# Reshaping a nanobody against a DUF952 protein

The target was a DUF952 domain-containing protein from the Terrabacteria group.

Target sequence: MKLTRTIFHITTRREWERALGQREYRAQSLEREGFIHCSTPSQILAVAEAFFSGHRGLVLLCIDPARLTSPLFYEGPEDYSYGYFPHVYGPVNLEAVSAVLPFDPGPDGRFHLPEGVPK

Starting nanobody, numbered sequentially along the chain: QVQLVETGGGLVQTGGSLRLSCKASGRTSGIATMGWFRQAPGKERDFVAKINLFRGITTYADSVKGRFTISRDNASNMVYLLMNNLKPEDTAVYYCAAYLYFPYVPPLNEDFEYWGQGTQVTVSS

Predicted starting complex, target first:
């Protein structure tokens, strides 16, 4: 039985291309907060709408938690309406990234899950 | 609404120690990070130390590493800065700062959302 589901991280195509050269993905939050912000399937569209409205050149990193080499914890303020979020305490090894999908807003200006999201 | 109140500043001799305290009050459950900054006369505000309130991960400015220790007590909403081996160049107004959790990225460091009034630390030679 699989106990973990795909988690997501929004970044730019440019930052993902940098990660390919560095052989690991590091977000700015890793340096600032000690972890990389991720979202569950039920959280990702709300996050995109709240924080990425009007942005372009975005990609969605689809991460398999079972293949992460860095620790993963679900955390957040108790009164936060979206519940706890996945936090990766270290770089994301590229083997854990199961898909990288375009994630710009659609013609309606809204975000939608792209085709090809792993199960 | 979060209020931050610093205490524990004062006058201390070179080589001495001082512990600053910061009490957070109000809607504190959303705070993700607390930290300390300092500003000497005529200088820009400088980062000193910060602590992540989830796992207690600490970060220090190079100039204080090994001498200062930031710590927290989540039950009392207190953050402390223990300053050992103080030097005259540590003289400054020390500010407590906090920012709220964001599920994507934090604001830029200079955009800490809440600031205390500051407490004076003076290190005499």
């Amino acid at each position: 039985m699989k106990l973990t589901r795909t988690i997501f991280h929004i970044t730019t195509r440019r930052e993902w291309e940098r990660a390919l050269g560095q052989r690991e993905y590091r977000a700015q939050s890793l340096e600032r907060e000690g972890f990389i912000h991720c979202s569950t399937p039920s959280q990702i569209l709300a996050v995109a709408e709240a924080f990425f409205s009007g942005h372009r050149g975005l990609v969605l990193l689809c991460i398999d938690p079972a293949r992460l080499t860095s620790p993963l914890f679900y955390e957040g303020p108790e009164d936060y309406s979206y519940g706890y979020f996945p936090h990766v305490y270290g770089p994301v090894n590229l083997e854990a990234v199961s898909a990288v999908l375009p994630f710009d807003p659609g013609p309606d200006g809204r975000f939608h899950l792209p085709e090809g999201v792993p199960k | 609404q979060v209020q931050l109140v610093e205490t524990g500043g004062g006058l201390v001799q070179t080589g001495g120690s001082l512990r600053l305290s910061c009490k957070a009050s109000g809607r504190t459950s959303g705070i993700a990070t607390m930290g300390w900054f300092r500003q000497a006369p005529g200088k820009e505000r400088d980062f000193v130390a910060k602590i992540n309130l989830f796992r207690g991960i600490t970060t220090y400015a190079d100039s204080v590493k090994g001498r200062f220790t930031i710590s927290r007590d989540n039950a009392s909403n207190m953050v402390y800065l223990l300053m050992n081996n103080l030097k005259p160049e540590d003289t400054a107004v020390y500010y407590c700062a906090a920012y709220l959790y964001f599920p994507y990225v934090p604001p830029l460091n200079e955009d800490f959302e809440y600031w205390g009034q500051g407490t004076q630390v003076t290190v005499s030679s």

All structures and binding effects here were computed, and none was measured.

## Step 1: Y101H

The Y101H variant was predicted to bind far less tightly than the starting design. In the binder's CDR3, Tyr101 had nestled against the target's His37, Pro77, Phe85 and His87, also hydrogen-bonding to His87. With histidine there, the complex could not be modelled reliably. The smaller ring probably lacked the reach to do both jobs.

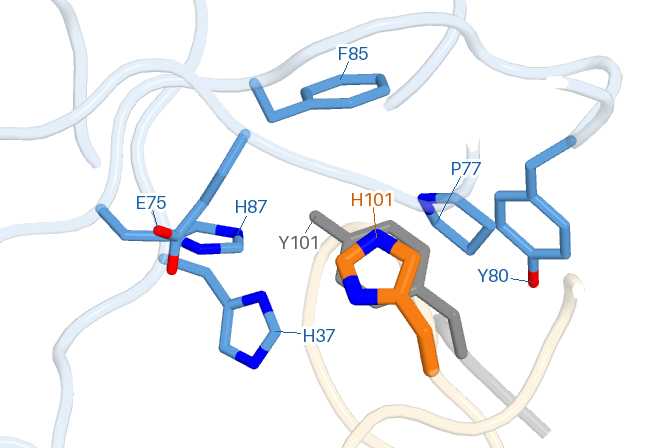
Y101H near target His37, Pro77, Phe85 and His87, with the old side chain in gray, the new one in orange and target residues in blue. The close-ups each come from a single predicted structure, whose polar contacts are dashed; the description keeps to bonds found in a majority of the models.

## Step 2: Y101H/F102R

Computed against the starting design, Y101H/F102R came out strongly negative for binding. The binder's Phe102 had rested on target Phe51 and made a backbone hydrogen bond to target His37, but the variant had no dependable binding geometry. Since Y101H had done similar damage alone, this said little about arginine at 102.

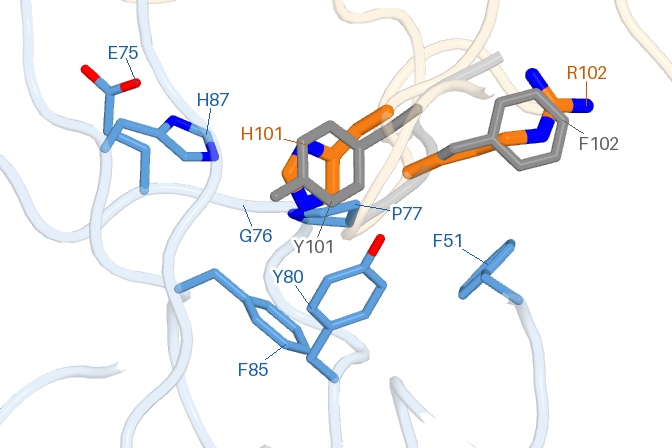
Y101H/F102R with target Phe51, Pro77, Tyr80 and His87.

## Step 3: R55N/Y99P

What R55N/Y99P produced was much weaker predicted binding. Arg55, in the binder's CDR2, had formed a salt bridge with target Glu75 while lying against Phe73 and Tyr89. Tyr99, in CDR3, had only grazed target Arg32 and Glu33.

The variant's placement was uncertain. Asparagine is short and uncharged, while proline restricts the backbone, so either substitution could have been responsible.

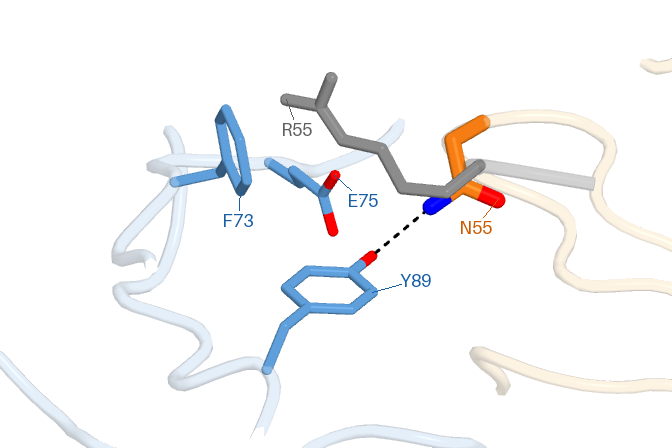
R55N with target Phe73, Glu75 and Tyr89.

## Step 4: Y104L/P106G

The modelled Y104L/P106G complex was less tightly bound than the starting one. Tyr104 in CDR3 had touched both Phe51 and Phe52 of the target. Leucine kept only Phe51, though its backbone hydrogen-bonded to His37. Glycine at 106 gave up proline's faint contacts with target Ser29, Arg32 and Glu33. Less aromatic packing and a floppier loop were both plausible costs.

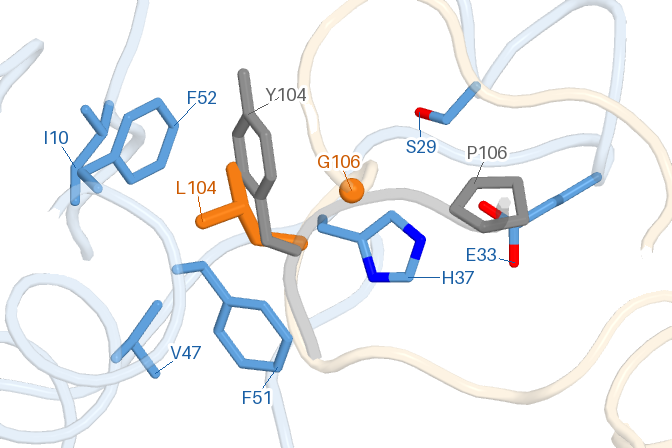
Y104L/P106G with target Ser29, Glu33, His37, Phe51 and Phe52.

## Step 5: F102R/E110N

For F102R/E110N, the computed outcome was positive for binding, and the variant became the current lead. The binder's Arg102 kept the backbone hydrogen bond to target His37 but lost phenylalanine's contact with Phe51. Further along CDR3, Glu110 had made no lasting contact, and Asn110 just brushed target Arg32. These contacts did not explain the gain, and neither substitution was tested alone.

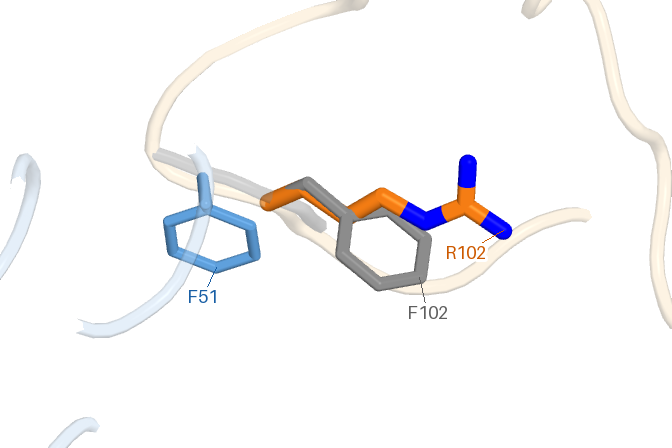
F102R beside target Phe51.

## Step 6: Y101H

On the new background, Y101H again produced far weaker predicted binding. In the current lead, the binder's Tyr101 touched target Tyr80 as well as His37, Pro77, Phe85 and His87, and still made its His87 hydrogen bond. The histidine variant could not be placed with confidence, suggesting that the interface still depended on this tyrosine.

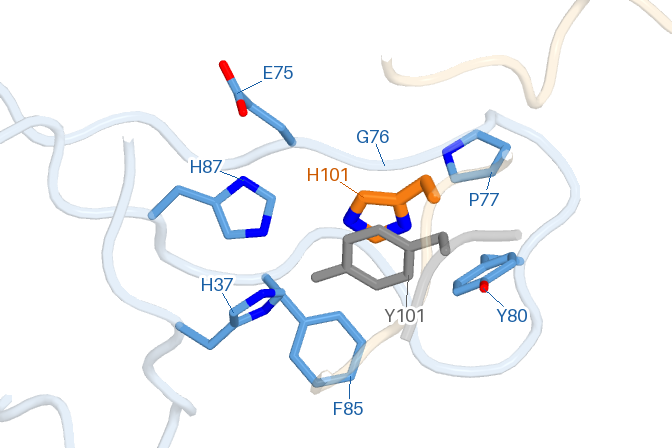
Y101H with target His37, Pro77, Tyr80, Phe85 and His87.

## Step 7: Y101H/P103R

The Y101H/P103R variant was expected to bind much less tightly than the current lead. Pro103 in CDR3 had sat against target Val47, Phe51 and Phe85, with a backbone hydrogen bond to His37. No trustworthy arrangement emerged for the variant. The loss of the binder's Tyr101 was enough to account for that, leaving the effect of Arg103 unknown.

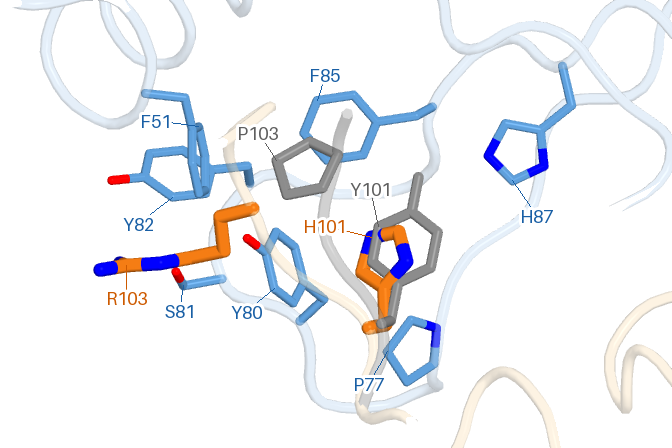
Y101H/P103R laid onto the earlier design's pose, with target Phe51, Tyr80, Tyr82, Phe85 and His87.

## Step 8: A32S/P103R

Compared with the current lead, A32S/P103R was computed to help binding, and both substitutions were carried forward. The binder's Arg103 retained the backbone bond to target His37 and the contacts with Phe51 and Phe85, while exchanging Val47 for Tyr80 and Tyr82. Arginine's long chain and flat, charged tip can lie well against aromatic rings. In CDR1, Ser32 lightly touched target Glu33, where alanine had made no stable contact.

The binder's Tyr104 also gained contact with target His37 and a hydrogen bond to the Ile10 backbone, while Tyr101 traded target Phe85 for Phe35. Most changes centred on CDR3, but the two substitutions' contributions could not be separated.

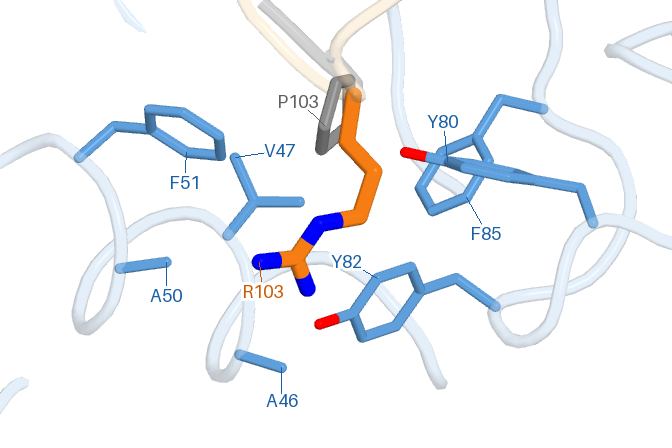
P103R with target Val47, Phe51, Tyr80, Tyr82 and Phe85.

## Step 9: Y104L

Y104L alone produced a large drop in predicted binding. The binder's Tyr104 now sat among target His9, His37, Val47, Phe51 and Phe52, hydrogen-bonded to the backbone of Ile10. The leucine variant yielded no reliable model of the complex. Lacking both ring and hydroxyl, leucine probably could neither fill this site nor reach its polar partner.

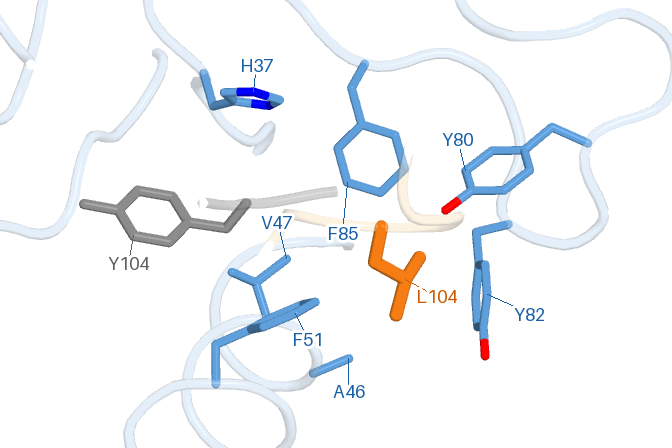
Y104L laid onto the earlier design's pose, with target His37, Val47 and Phe51.

## Step 10: T33V

The T33V complex was predicted to be tighter, making this variant the current lead. Thr33 in the binder's CDR1 had only skimmed target Arg32 and Glu33, whereas valine settled against Glu33. Swapping a hydroxyl for a methyl group may have suited the nonpolar stem of that glutamate. The gain came despite the loss of a backbone hydrogen bond from the binder's Asn109 to target Arg32.

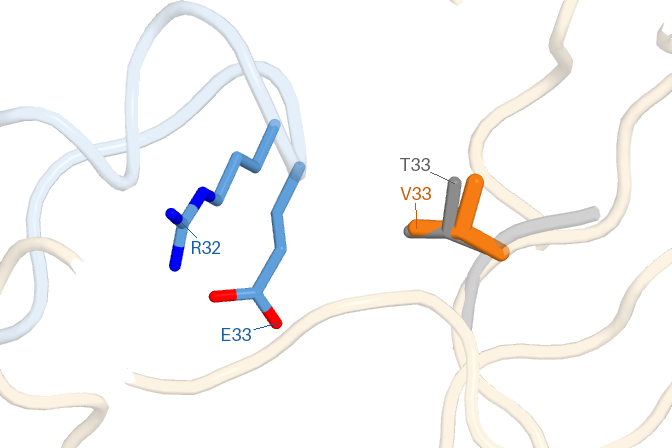
T33V with target Arg32 and Glu33.

## Step 11: Y101H/N109G

Set against the current lead, Y101H/N109G was sharply negative for computed binding. The binder's His101 still touched target Pro77 and Tyr80, but lost Phe35 and both the packing and the hydrogen bond with His87. The binder's Phe54 lost His87 too. Gly109 made a backbone hydrogen bond to target Gln28 in place of asparagine's slight contact with Arg32, apparently too little to compensate.

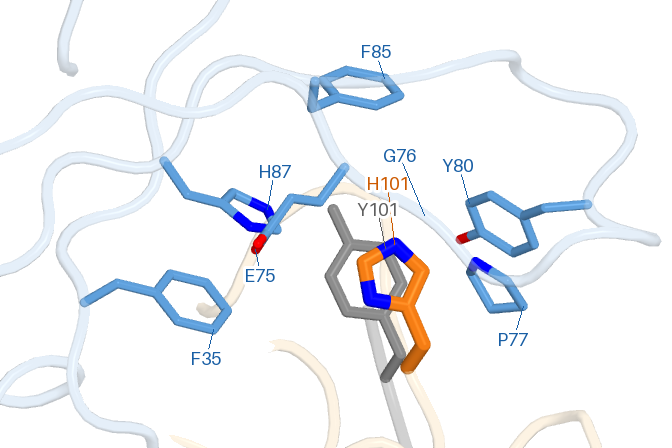
Y101H with target Phe35, Pro77, Tyr80 and His87.

## Step 12: V105Q/E113D

What V105Q/E113D produced was tighter predicted binding, and it took over as the current lead. Val105 in CDR3 had leaned on target His37. Glutamine instead lay against Gln28 and Ser29 in a target helix, hydrogen-bonding to the Ser29 backbone, as a longer, polar side chain can.

The binder's Tyr104 added a hydrogen bond to target His9 and contact with Ile10, and Arg103 picked up target Val47, although Lys50 lost its bond to the target's Arg32 backbone. Neither residue at 113 engaged the target consistently, so Gln105 was the likelier contributor, though it was not isolated.

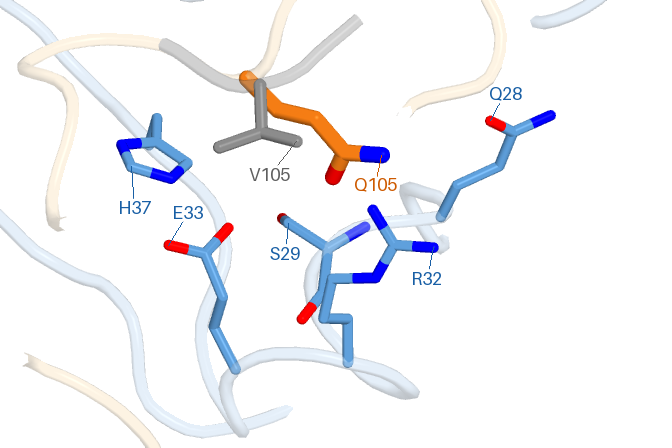
V105Q with target Gln28, Ser29 and His37.

## Step 13: Y101I

The Y101I variant was modelled as binding far less tightly than the current lead. The binder's Tyr101 had touched target Pro77, Tyr80 and His87, with a hydrogen bond to the last, whereas isoleucine reached only Pro77. Binder residues Phe54, Arg102 and Arg103 each lost a packing partner. New hydrogen bonds from binder Ser29 to target Asp79, and from the Arg102 backbone to target His37, did not make up the difference. Hydrophobicity alone seemed insufficient at 101.

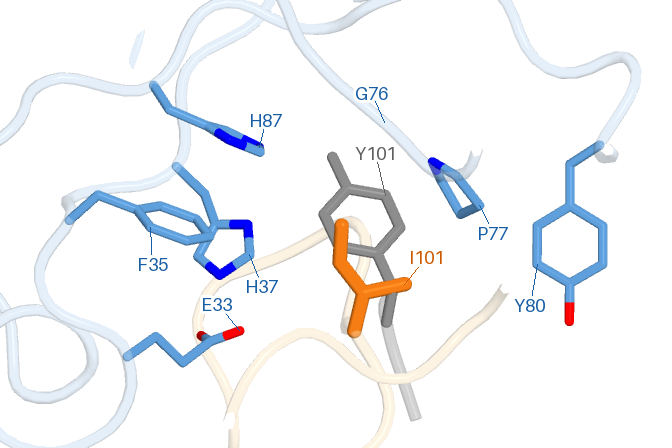
Y101I with target Pro77, Tyr80 and His87.

## Step 14: S29I/Y101L

The computed outcome for S29I/Y101L was also heavily negative for binding. Like isoleucine, leucine at binder position 101 kept only target Pro77. The binder's Phe54 came away from target Phe35 and Pro77, and Arg102 from Phe51. In CDR1, S29I merely moved a glancing contact from target Pro77 to Glu78, so the missing tyrosine was the more probable cause.

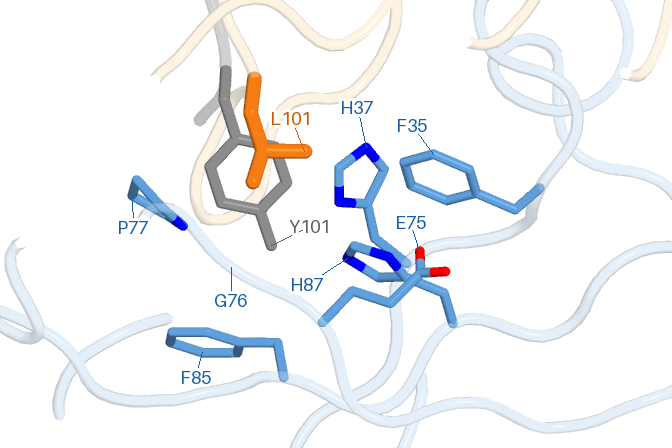
Y101L with target Phe35, Pro77 and His87.

## Step 15: Y104L/N110D

Y104L/N110D gave much weaker predicted binding. Of the binder's broad Tyr104 network, including hydrogen bonds to target His9 and the Ile10 backbone, leucine preserved only the contact with Phe51. The binder's Lys50, Arg102 and Arg103 also lost contacts. Asp110 made the same backbone bond to target Arg32 that asparagine had come to make, which pointed to position 104 as the problem.

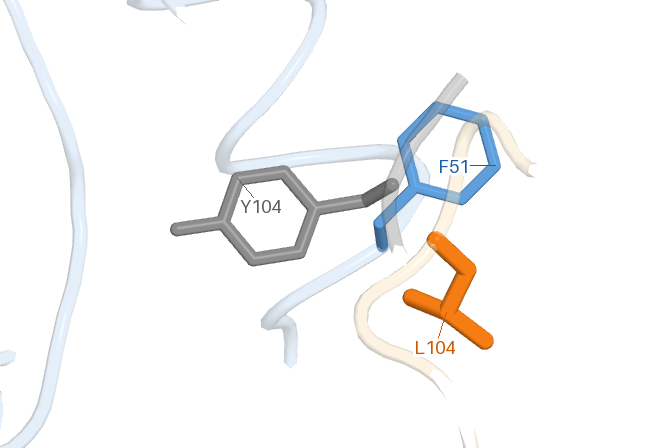
Y104L beside target Phe51, with the old binder laid onto the new pose.

## Step 16: Y101S/D111T

The Y101S/D111T complex was predicted to be weaker than the current lead's, and the nanobody shifted on the target. The binder's Ser101 abandoned target Pro77, Tyr80 and His87 and hydrogen-bonded to Glu33, as did binder Ser32. Thr111 lost aspartate's marginal contact with target Arg32. The penalty was milder than for other replacements of Tyr101, perhaps because the shifted position offered alternative hydrogen bonds.

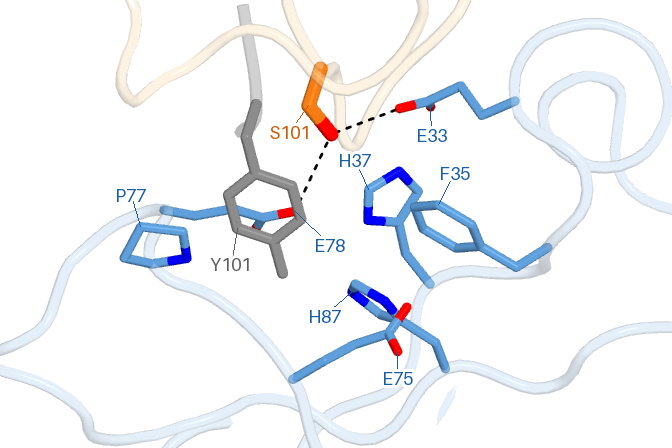
Y101S with target Glu33, Pro77 and His87.

## Step 17: Y104L/P107A

Relative to the current lead, Y104L/P107A was computed to be strongly unfavorable for binding. The binder's Leu104 touched target Phe51 and Phe52 but lost tyrosine's other contacts and both hydrogen bonds. Pro107 in CDR3 had rested against target Phe51, Phe52 and His55, whereas alanine only grazed Gln28. Both substitutions thinned the packing on the same two phenylalanines or their surroundings, but Y104L had already been costly alone, so the proline's importance remained unclear.

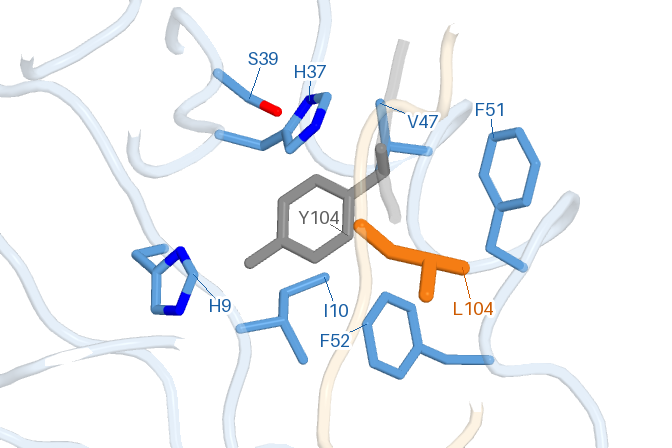
Y104L with target His9, Ile10, His37, Phe51 and Phe52.

## Step 18: R102L/D111E

What R102L/D111E produced was far weaker predicted binding. The binder's Arg102 had by now settled against target Phe51, which leucine scarcely reached, and Glu111 lost aspartate's light touch on target Arg32. The binder's Arg103 also lost target Val47 and its backbone bond to Tyr80, while Pro107 left Phe51. New hydrogen bonds from binder Ser32 and Lys50 did not compensate. Leucine may have supported CDR3 less well, although D111E could have contributed.

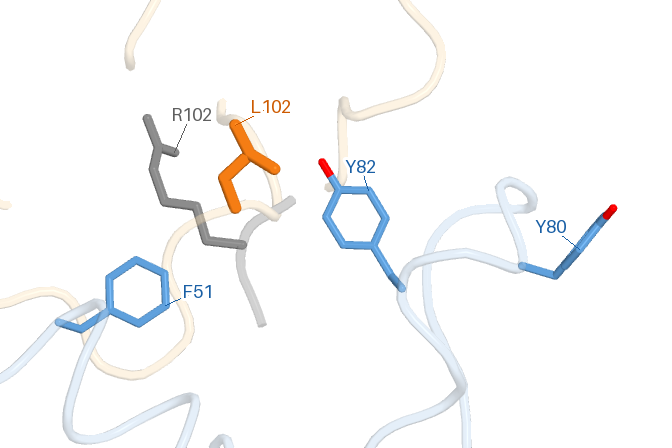
R102L with target Phe51, Tyr80 and Tyr82.

## What this target wants from a binder

The best design was the lead from step 12, carrying A32S/T33V/F102R/P103R/V105Q/E110N/E113D. It had a confidently modelled interface and was predicted to bind far better than the starting nanobody.

Final sequence: QVQLVETGGGLVQTGGSLRLSCKASGRTSGISVMGWFRQAPGKERDFVAKINLFRGITTYADSVKGRFTISRDNASNMVYLLMNNLKPEDTAVYYCAAYLYRRYQPPLNNDFDYWGQGTQVTVSS

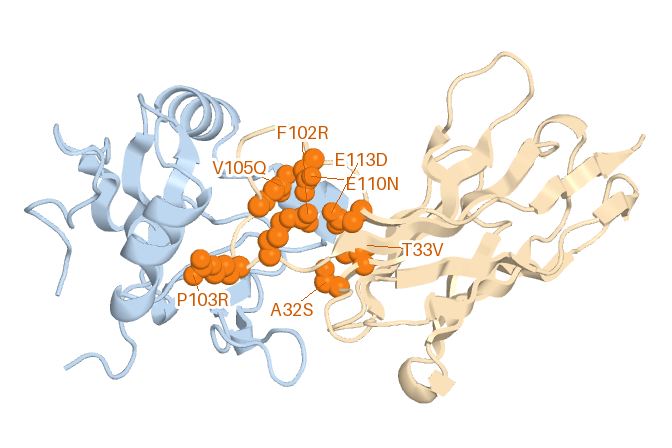
The final complex, with the target in pale blue, the binder in pale orange and side chains that differ from the start as orange spheres.

Above all, the predictions favored two tyrosines in CDR3, each combining ring packing with hydrogen bonding. The binder's Tyr101 met target Pro77, Tyr80 and His87. Tyr104 lay among target His37, Val47, Phe51 and Phe52 and bonded to His9 and the Ile10 backbone.

Around them, the favored designs had arginines at 102 and 103 against the aromatic surface around target Phe51, and a polar glutamine at 105 reaching target Gln28 and Ser29. Each arrived with a second substitution, so its individual value was less certain. The only gain isolated to one residue was a small, nonpolar valine at 33, against target Glu33.

In CDR2, the final model retained the aromatic Phe54 against target Phe35 and His87, and the positive Arg55 paired with target Glu75. Phe54 was never varied, and Arg55 changed only alongside Tyr99.

The predictions argued most clearly against shrinking either key tyrosine: every variant with histidine, isoleucine, leucine or serine at 101, or leucine at 104, fell behind. Paired substitutions also suggested caution about leucine at 102, proline at 99, removing the charge at 55, and replacing the prolines at 106 and 107.